Engineer: The target is a universal stress protein from Bacillota.

Target sequence: MFNKVLVCTDGSETAIGAAEYAVELKKIFPAVDVVVVSVASTTLEACDICVGAFEIPIDHSDRMNAELKHYSRLKLERAVSVFEAAGQKVTSVLLQGDPGTEIAKYAEQESIDHIIIGSRGMGALGRMFLGSVAQKILSLVKCTVTVIKVR

Starting minibinder sequence: GKIRIRIKREDGNAYLYVYEDDELKFIIPVPESYVNDVEIVFEPKKGTIYEPSEDDDEVEIEN

Analyst: Every structure and binding outcome here is computed, and none is measured.

Engineer: The first round changes the binder by Val41Ile + Glu51Lys. What happens?

Analyst: Predicted affinity is higher, and this design becomes the reference. On the binder's fourth strand, Ile41 does what valine did, resting against target Leu138 and making a backbone hydrogen bond with target Val145. In a loop, Lys51 grazes target Leu125, Gly126 and Arg127, where glutamate had no steady contact. Binder Tyr34 also reaches target Ile148. The changes come together, so neither can take the credit.

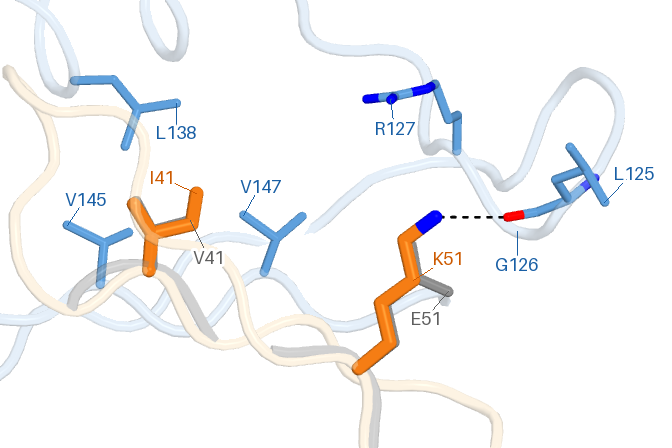
Val41Ile + Glu51Lys near target Leu138, Val145 and Leu125 to Arg127, with old side chains gray, new ones orange and target residues blue. Only one of the repeated predictions is pictured each time, with dashes for its possible hydrogen bonds; the discussion ignores those that don't recur across predictions.

Engineer: What about Glu39Tyr, also on the fourth strand?

Analyst: It is predicted to bind more tightly and is carried forward. Tyr39 keeps the backbone bond to target Val147 and the contact with Met128, while adding packing against target Met122 and a hydrogen bond to the backbone of Gly126. An aromatic ring plausibly suits these nonpolar methionines.

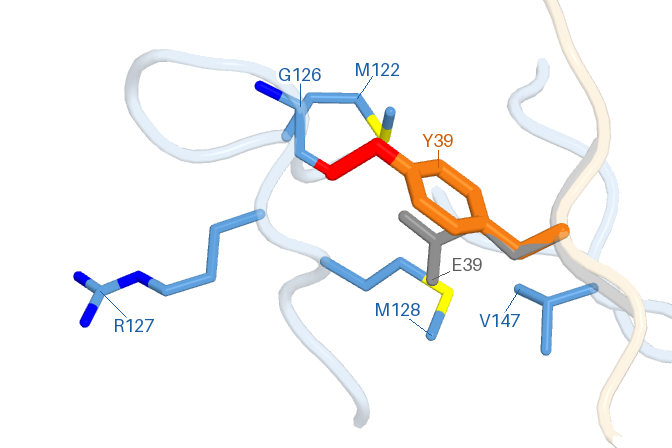
Glu39Tyr beside target Met122, Gly126, Met128 and Val147.

Engineer: How does Pro29Tyr + Ile41Lys fare?

Analyst: Predicted affinity is far lower, so the reference stays. Binder Pro29, on the third strand, had nestled against target Phe2, Ile28 and Phe29, and binder Ile41 against target Leu138. The variant cannot be placed reliably. A bulky ring or a charge could disrupt these nonpolar patches, but their effects cannot be separated.

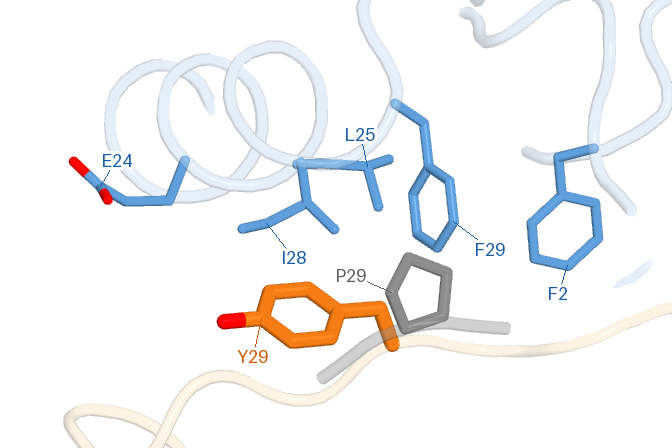
Pro29Tyr with target Phe2, Leu25, Ile28 and Phe29.

Engineer: And Pro44Leu, in the loop after the fourth strand?

Analyst: That variant is predicted to bind far more weakly and is dropped. Proline sat against target Leu138 and Val141, whereas leucine finds no steady partner, and neighboring binder Lys45 loses target Leu140. Proline's rigid backbone may be what holds this loop against the target.

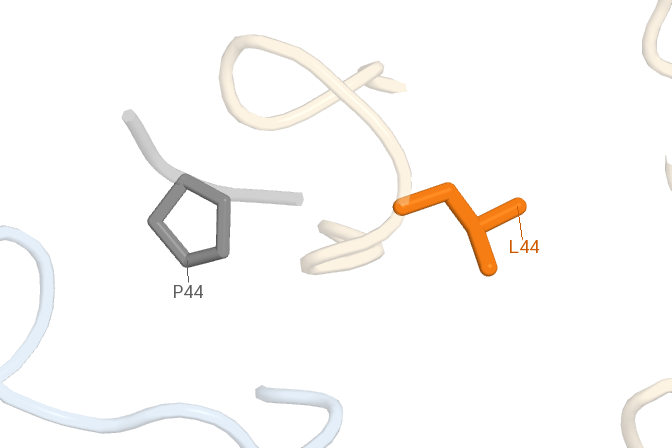
Pro44Leu, with the old binder laid onto the new pose and no target residue near enough to draw.

Engineer: What comes of Leu24Phe + Phe26Glu on the third strand?

Analyst: Predicted affinity is higher, and both changes join the reference. Phe24 reaches target Met1, where leucine had no steady contact. Glu26 keeps the old ring's contact with that methionine and adds a hydrogen bond to target Thr144. Binder Pro31 also picks up target Leu25. The gain could come from the packing, the polar bond or both.

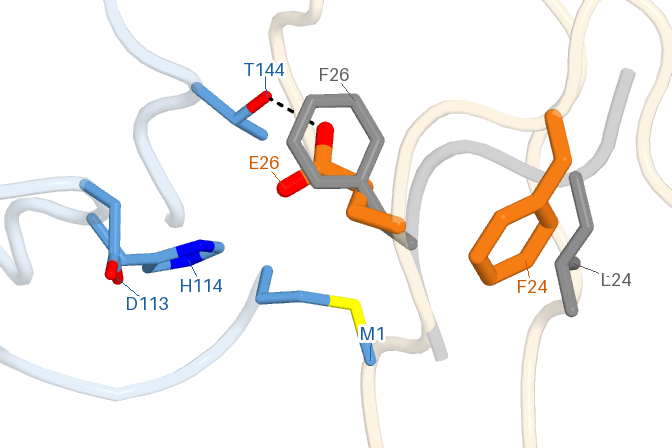
Leu24Phe + Phe26Glu near target Met1, His114 and Thr144.

Engineer: Next is Ile3Val + Tyr39Glu.

Analyst: Predicted affinity is about the same, and the reference stands. Position 3, on the binder's first strand, has no steady target contact either way. Glu39 gives up target Met122 but retains Met128 and the backbone bond to Val147. Tyrosine's earlier advantage does not show here, and the contacts do not settle why.

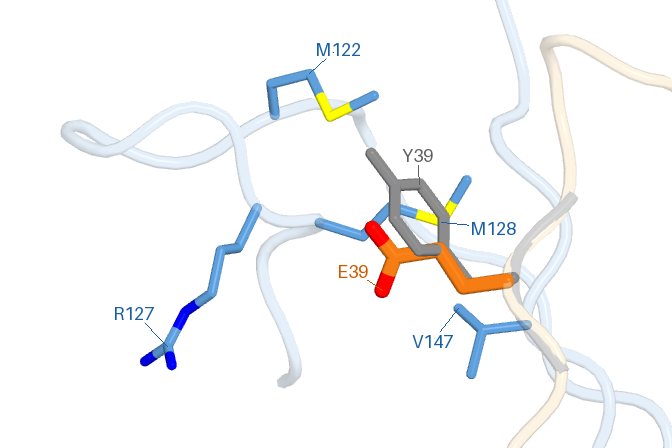
Tyr39Glu beside target Met122, Met128 and Val147.

Engineer: What does Phe24His + Asp37Gln do?

Analyst: It leaves predicted affinity essentially unchanged and is not kept. His24 loses target Met1. In the loop before the fourth strand, Gln37 preserves the backbone pairing with target Lys149 and adds a hydrogen bond to that residue's backbone. The effects may cancel, or both may be small.

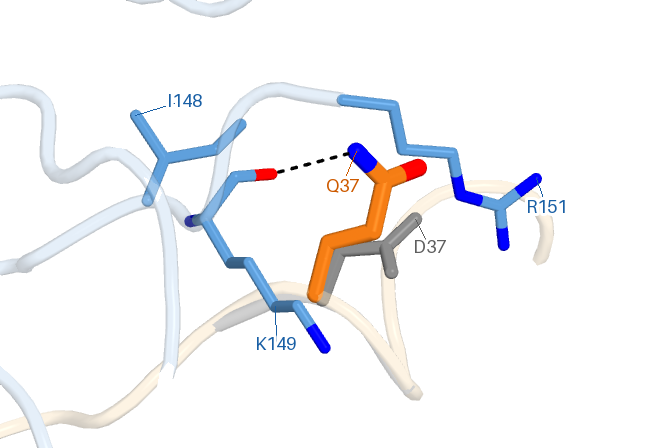
Asp37Gln near target Ile148, Lys149 and Arg151.

Engineer: And Ile41Val on its own?

Analyst: The design is predicted to bind about as tightly, so Ile41 stays. Valine holds the backbone bond to target Val145 but no longer packs against Met128 or Leu138, while binder Ile40 gains target Thr146. Either branched side chain seems to serve, which cautions against crediting isoleucine for the first round.

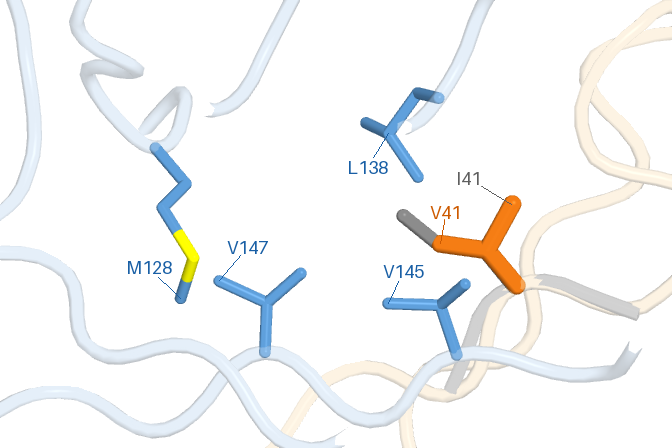
Ile41Val with target Met128, Leu138 and Val145.

Engineer: How about Phe24Leu + Tyr39Ser?

Analyst: Predicted affinity is lower, and the pair is set aside. Leu24 lets go of target Met1, and Ser39 loses target Met122 while keeping Met128 and the Val147 backbone bond. Binder Tyr15, Pro31 and Val38 also lose target Phe29, Leu25 and Ile148, respectively. Losing either methionine contact was tolerated in other rounds, so the cost may be cumulative.

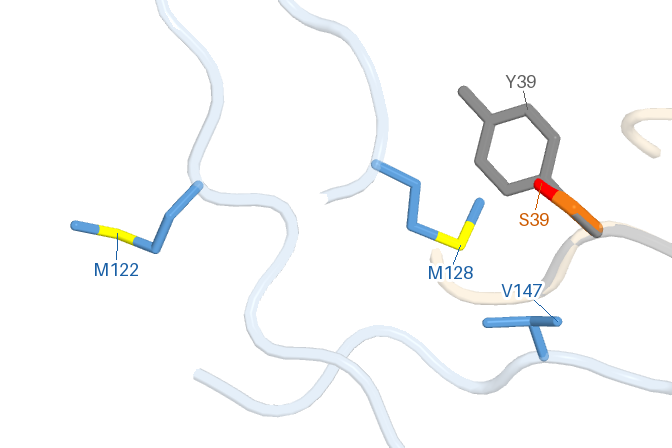
Tyr39Ser beside target Met122, Met128 and Val147.

Engineer: What follows from Lys25Ala + Asp37Asn?

Analyst: Predicted affinity holds level, and the reference is unchanged. Binder position 25 only brushes target Met1 with either side chain, and Asn37 keeps the backbone bond to target Lys149, which needs no particular side chain. Binder Ile28 loses target Phe2 without evident cost.

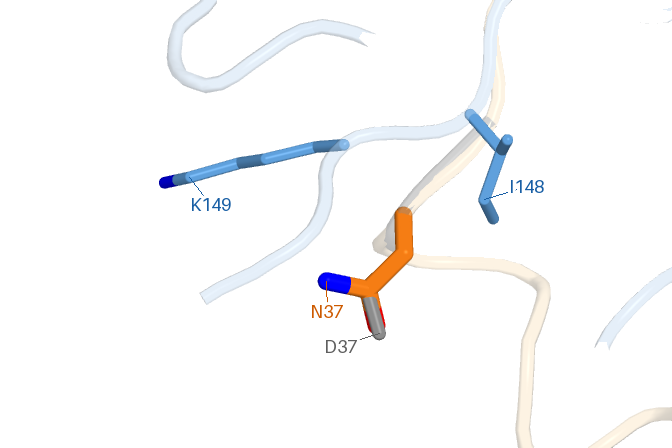
Asp37Asn near target Ile148 and Lys149.

Engineer: And Asn13Glu + Glu26Gln?

Analyst: This one is predicted to bind far more weakly and is discarded. Asn13, on the binder's second strand, had touched target Ile28, while Glu26 had met target Met1 and hydrogen-bonded to Thr144. No dependable arrangement emerges for the variant. A new charge beside a nonpolar residue, or the lost charge at position 26, could be responsible.

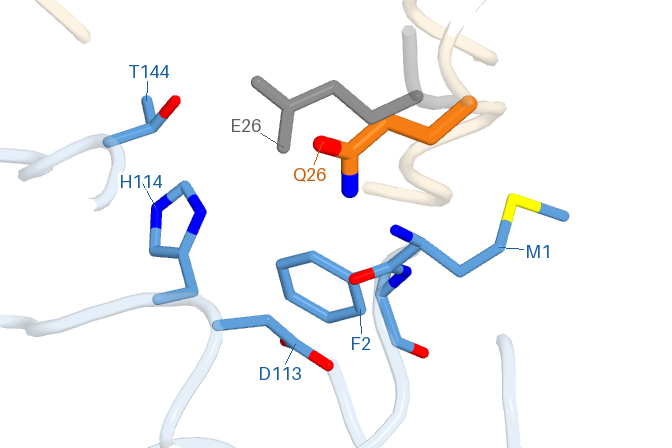
Glu26Gln, with the variant laid onto the earlier design's pose, near target Met1, His114 and Thr144.

Engineer: What happens with Ile41Pro + Phe42His?

Analyst: Predicted affinity is much lower, so neither is kept. Pro41 touches target Leu138, Val145 and Val147, but the backbone bond to Val145 disappears. His42 loses the phenylalanine's contact with target Thr144, and the binder shifts, shedding contacts with target Ile28 and His114. Proline has no amide hydrogen to donate, so broken strand pairing is a likely cause, though histidine may contribute.

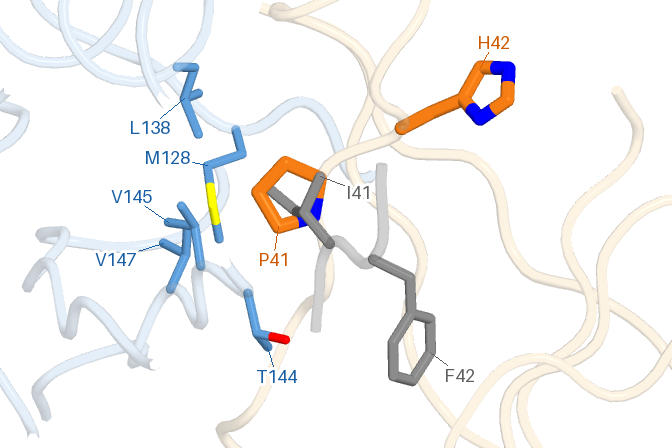
Ile41Pro + Phe42His with target Leu138, Thr144, Val145 and Val147.

Engineer: How does Pro31Leu do on the third strand?

Analyst: It is predicted to bind more weakly, and proline stays. Leucine retains target Tyr21, Leu25 and Ile28, adding target Glu24 and a backbone hydrogen bond to Tyr21. Other contacts are traded: binder Pro29, for instance, moves from target Ile28 to Leu25, and binder Val38 loses target Thr146. The local gains do not explain the result, though the larger side chain may unsettle the surrounding fit.

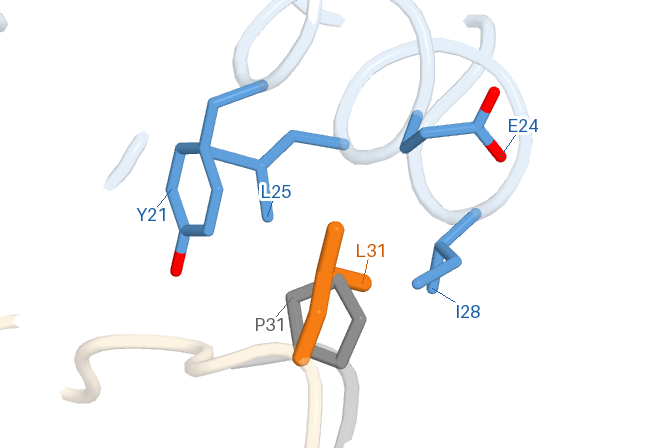
Pro31Leu beside target Tyr21, Glu24, Leu25 and Ile28.

Engineer: What about Pro44Val?

Analyst: Predicted affinity is far lower, and the reference remains. Valine keeps none of proline's packing against target Leu138, Val141 and Cys143. Binder Lys45 loses target Ser139, and binder Tyr39 loses target Met128. Since leucine fares similarly, this position appears to need proline's shape more than just a nonpolar side chain.

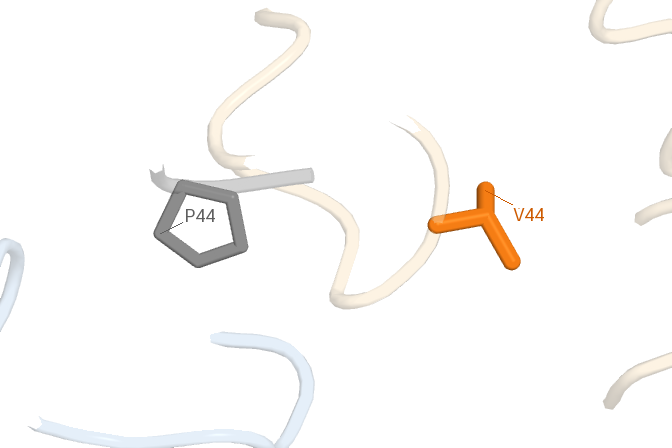
Pro44Val, with the old binder laid onto the new pose and no target residue near enough to draw.

Engineer: Next comes Phe24Lys + Phe42Tyr.

Analyst: The pair is predicted to bind more weakly and is dropped. Lys24 loses target Met1, and Tyr42 only skims target Thr144, where phenylalanine had packed. Binder Ile40 gains target Thr146. Both changes make nonpolar positions more polar, and either might carry the cost.

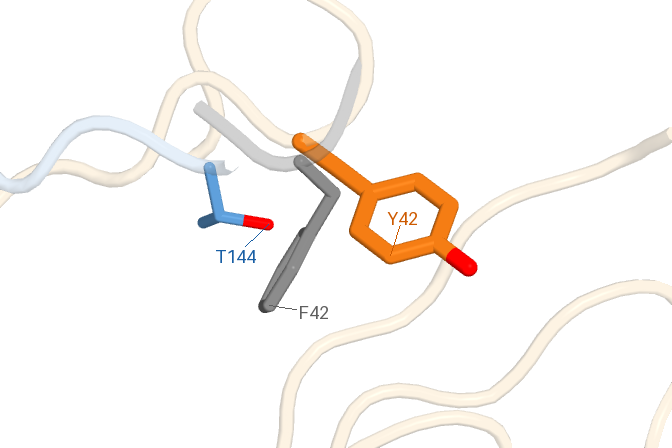
Phe42Tyr beside target Thr144.

Engineer: And the loop changes Asp37Arg + Lys45Ala?

Analyst: Predicted affinity is much the same, so they are not adopted. Arg37 keeps the backbone pairing with target Lys149, adds a hydrogen bond there and leans on target Ile148, but sits near the like charge of target Arg151. Ala45 gives up target Ser139 and Leu140 and just grazes Leu138. Gains and losses may balance.

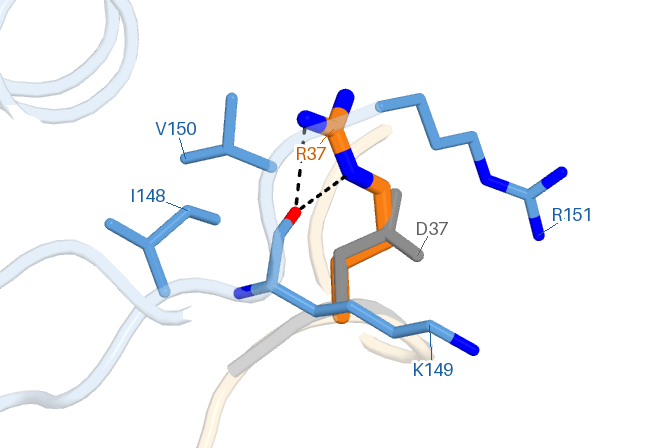
Asp37Arg near target Ile148, Lys149 and Arg151.

Engineer: What does Val30Leu do on the third strand?

Analyst: The variant is predicted to bind far more weakly, and valine is retained. Val30 had only light contact with target Tyr21, yet with leucine the binder has no reliable placement. That contact cannot explain so large an effect. Valine may instead support the strand's shape or the binder's own fold.

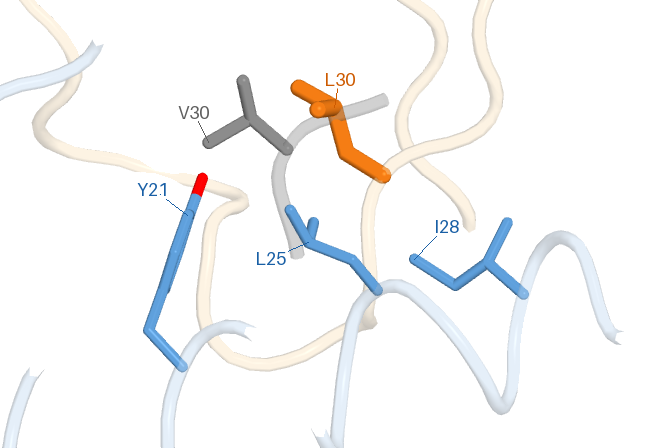
Val30Leu, with the variant laid onto the earlier design's pose, near target Tyr21, Leu25 and Ile28.

Engineer: How does Tyr34Phe + Tyr39Phe turn out?

Analyst: Predicted affinity is far lower, and the reference holds. In its loop, Phe34 keeps target Tyr21 but trades Glu24 and Ile148 for Glu20. Phe39 makes the same contacts as tyrosine. Among other shifts, binder Tyr15 loses target Phe29 and binder Lys45 loses target Leu140. The contacts point toward position 34, but both hydroxyls go at once, so the cause stays uncertain.

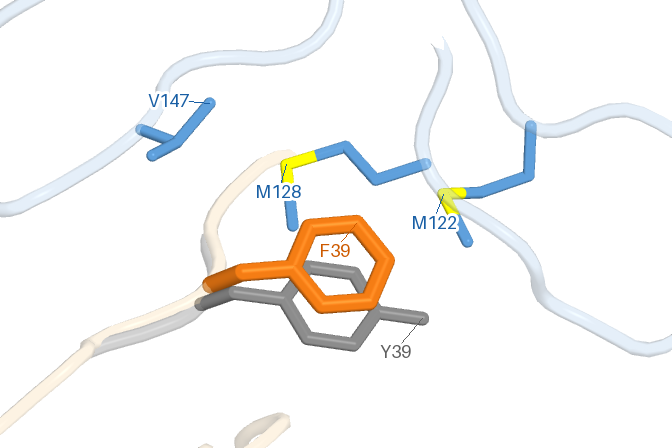
Tyr39Phe beside target Met122, Met128 and Val147.

Engineer: Which design is best overall?

Analyst: The one carrying Leu24Phe + Phe26Glu + Glu39Tyr + Val41Ile + Glu51Lys. It is predicted to bind far more tightly than the start, with a confidently modelled interface.

Final sequence: GKIRIRIKREDGNAYLYVYEDDEFKEIIPVPESYVNDVYIIFEPKKGTIYKPSEDDDEVEIEN

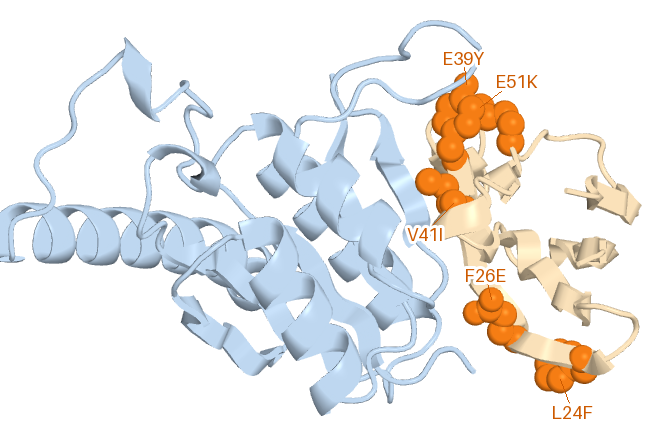
The whole final complex, with the target pale blue, the binder pale orange and side chains that differ from the start as orange spheres.

Engineer: So what does this target want from a binder?

Analyst: The predictions favor backbone pairing along the target's strand, with binder positions 37, 39 and 41 bonded to target Lys149, Val147 and Val145. Position 37 accepts varied polar side chains, and 41 takes isoleucine or valine. Tyrosine at 39 covers target Met122 and Met128, though its advantage over glutamate depends on context.

They also favor nonpolar packing around that strand. Binder Pro44 fits against target Leu138, Val141 and Cys143, and binder Phe42 against target Thr144. Binder Tyr15, Pro29, Pro31 and Tyr34 cover the target surface from Tyr21 to Phe29. Near target Met1 and Thr144, the favored binder pair is an aromatic ring at 24 with a hydrogen-bonding glutamate at 26.

The clearest things to avoid are replacing binder Pro44 or Pro31 with branched side chains and enlarging Val30, since each alone lowers predicted affinity. Proline or lysine at 41, tyrosine at 29, Asn13Glu + Glu26Gln and Tyr34Phe + Tyr39Phe also look unfavorable, although that evidence comes only from paired changes.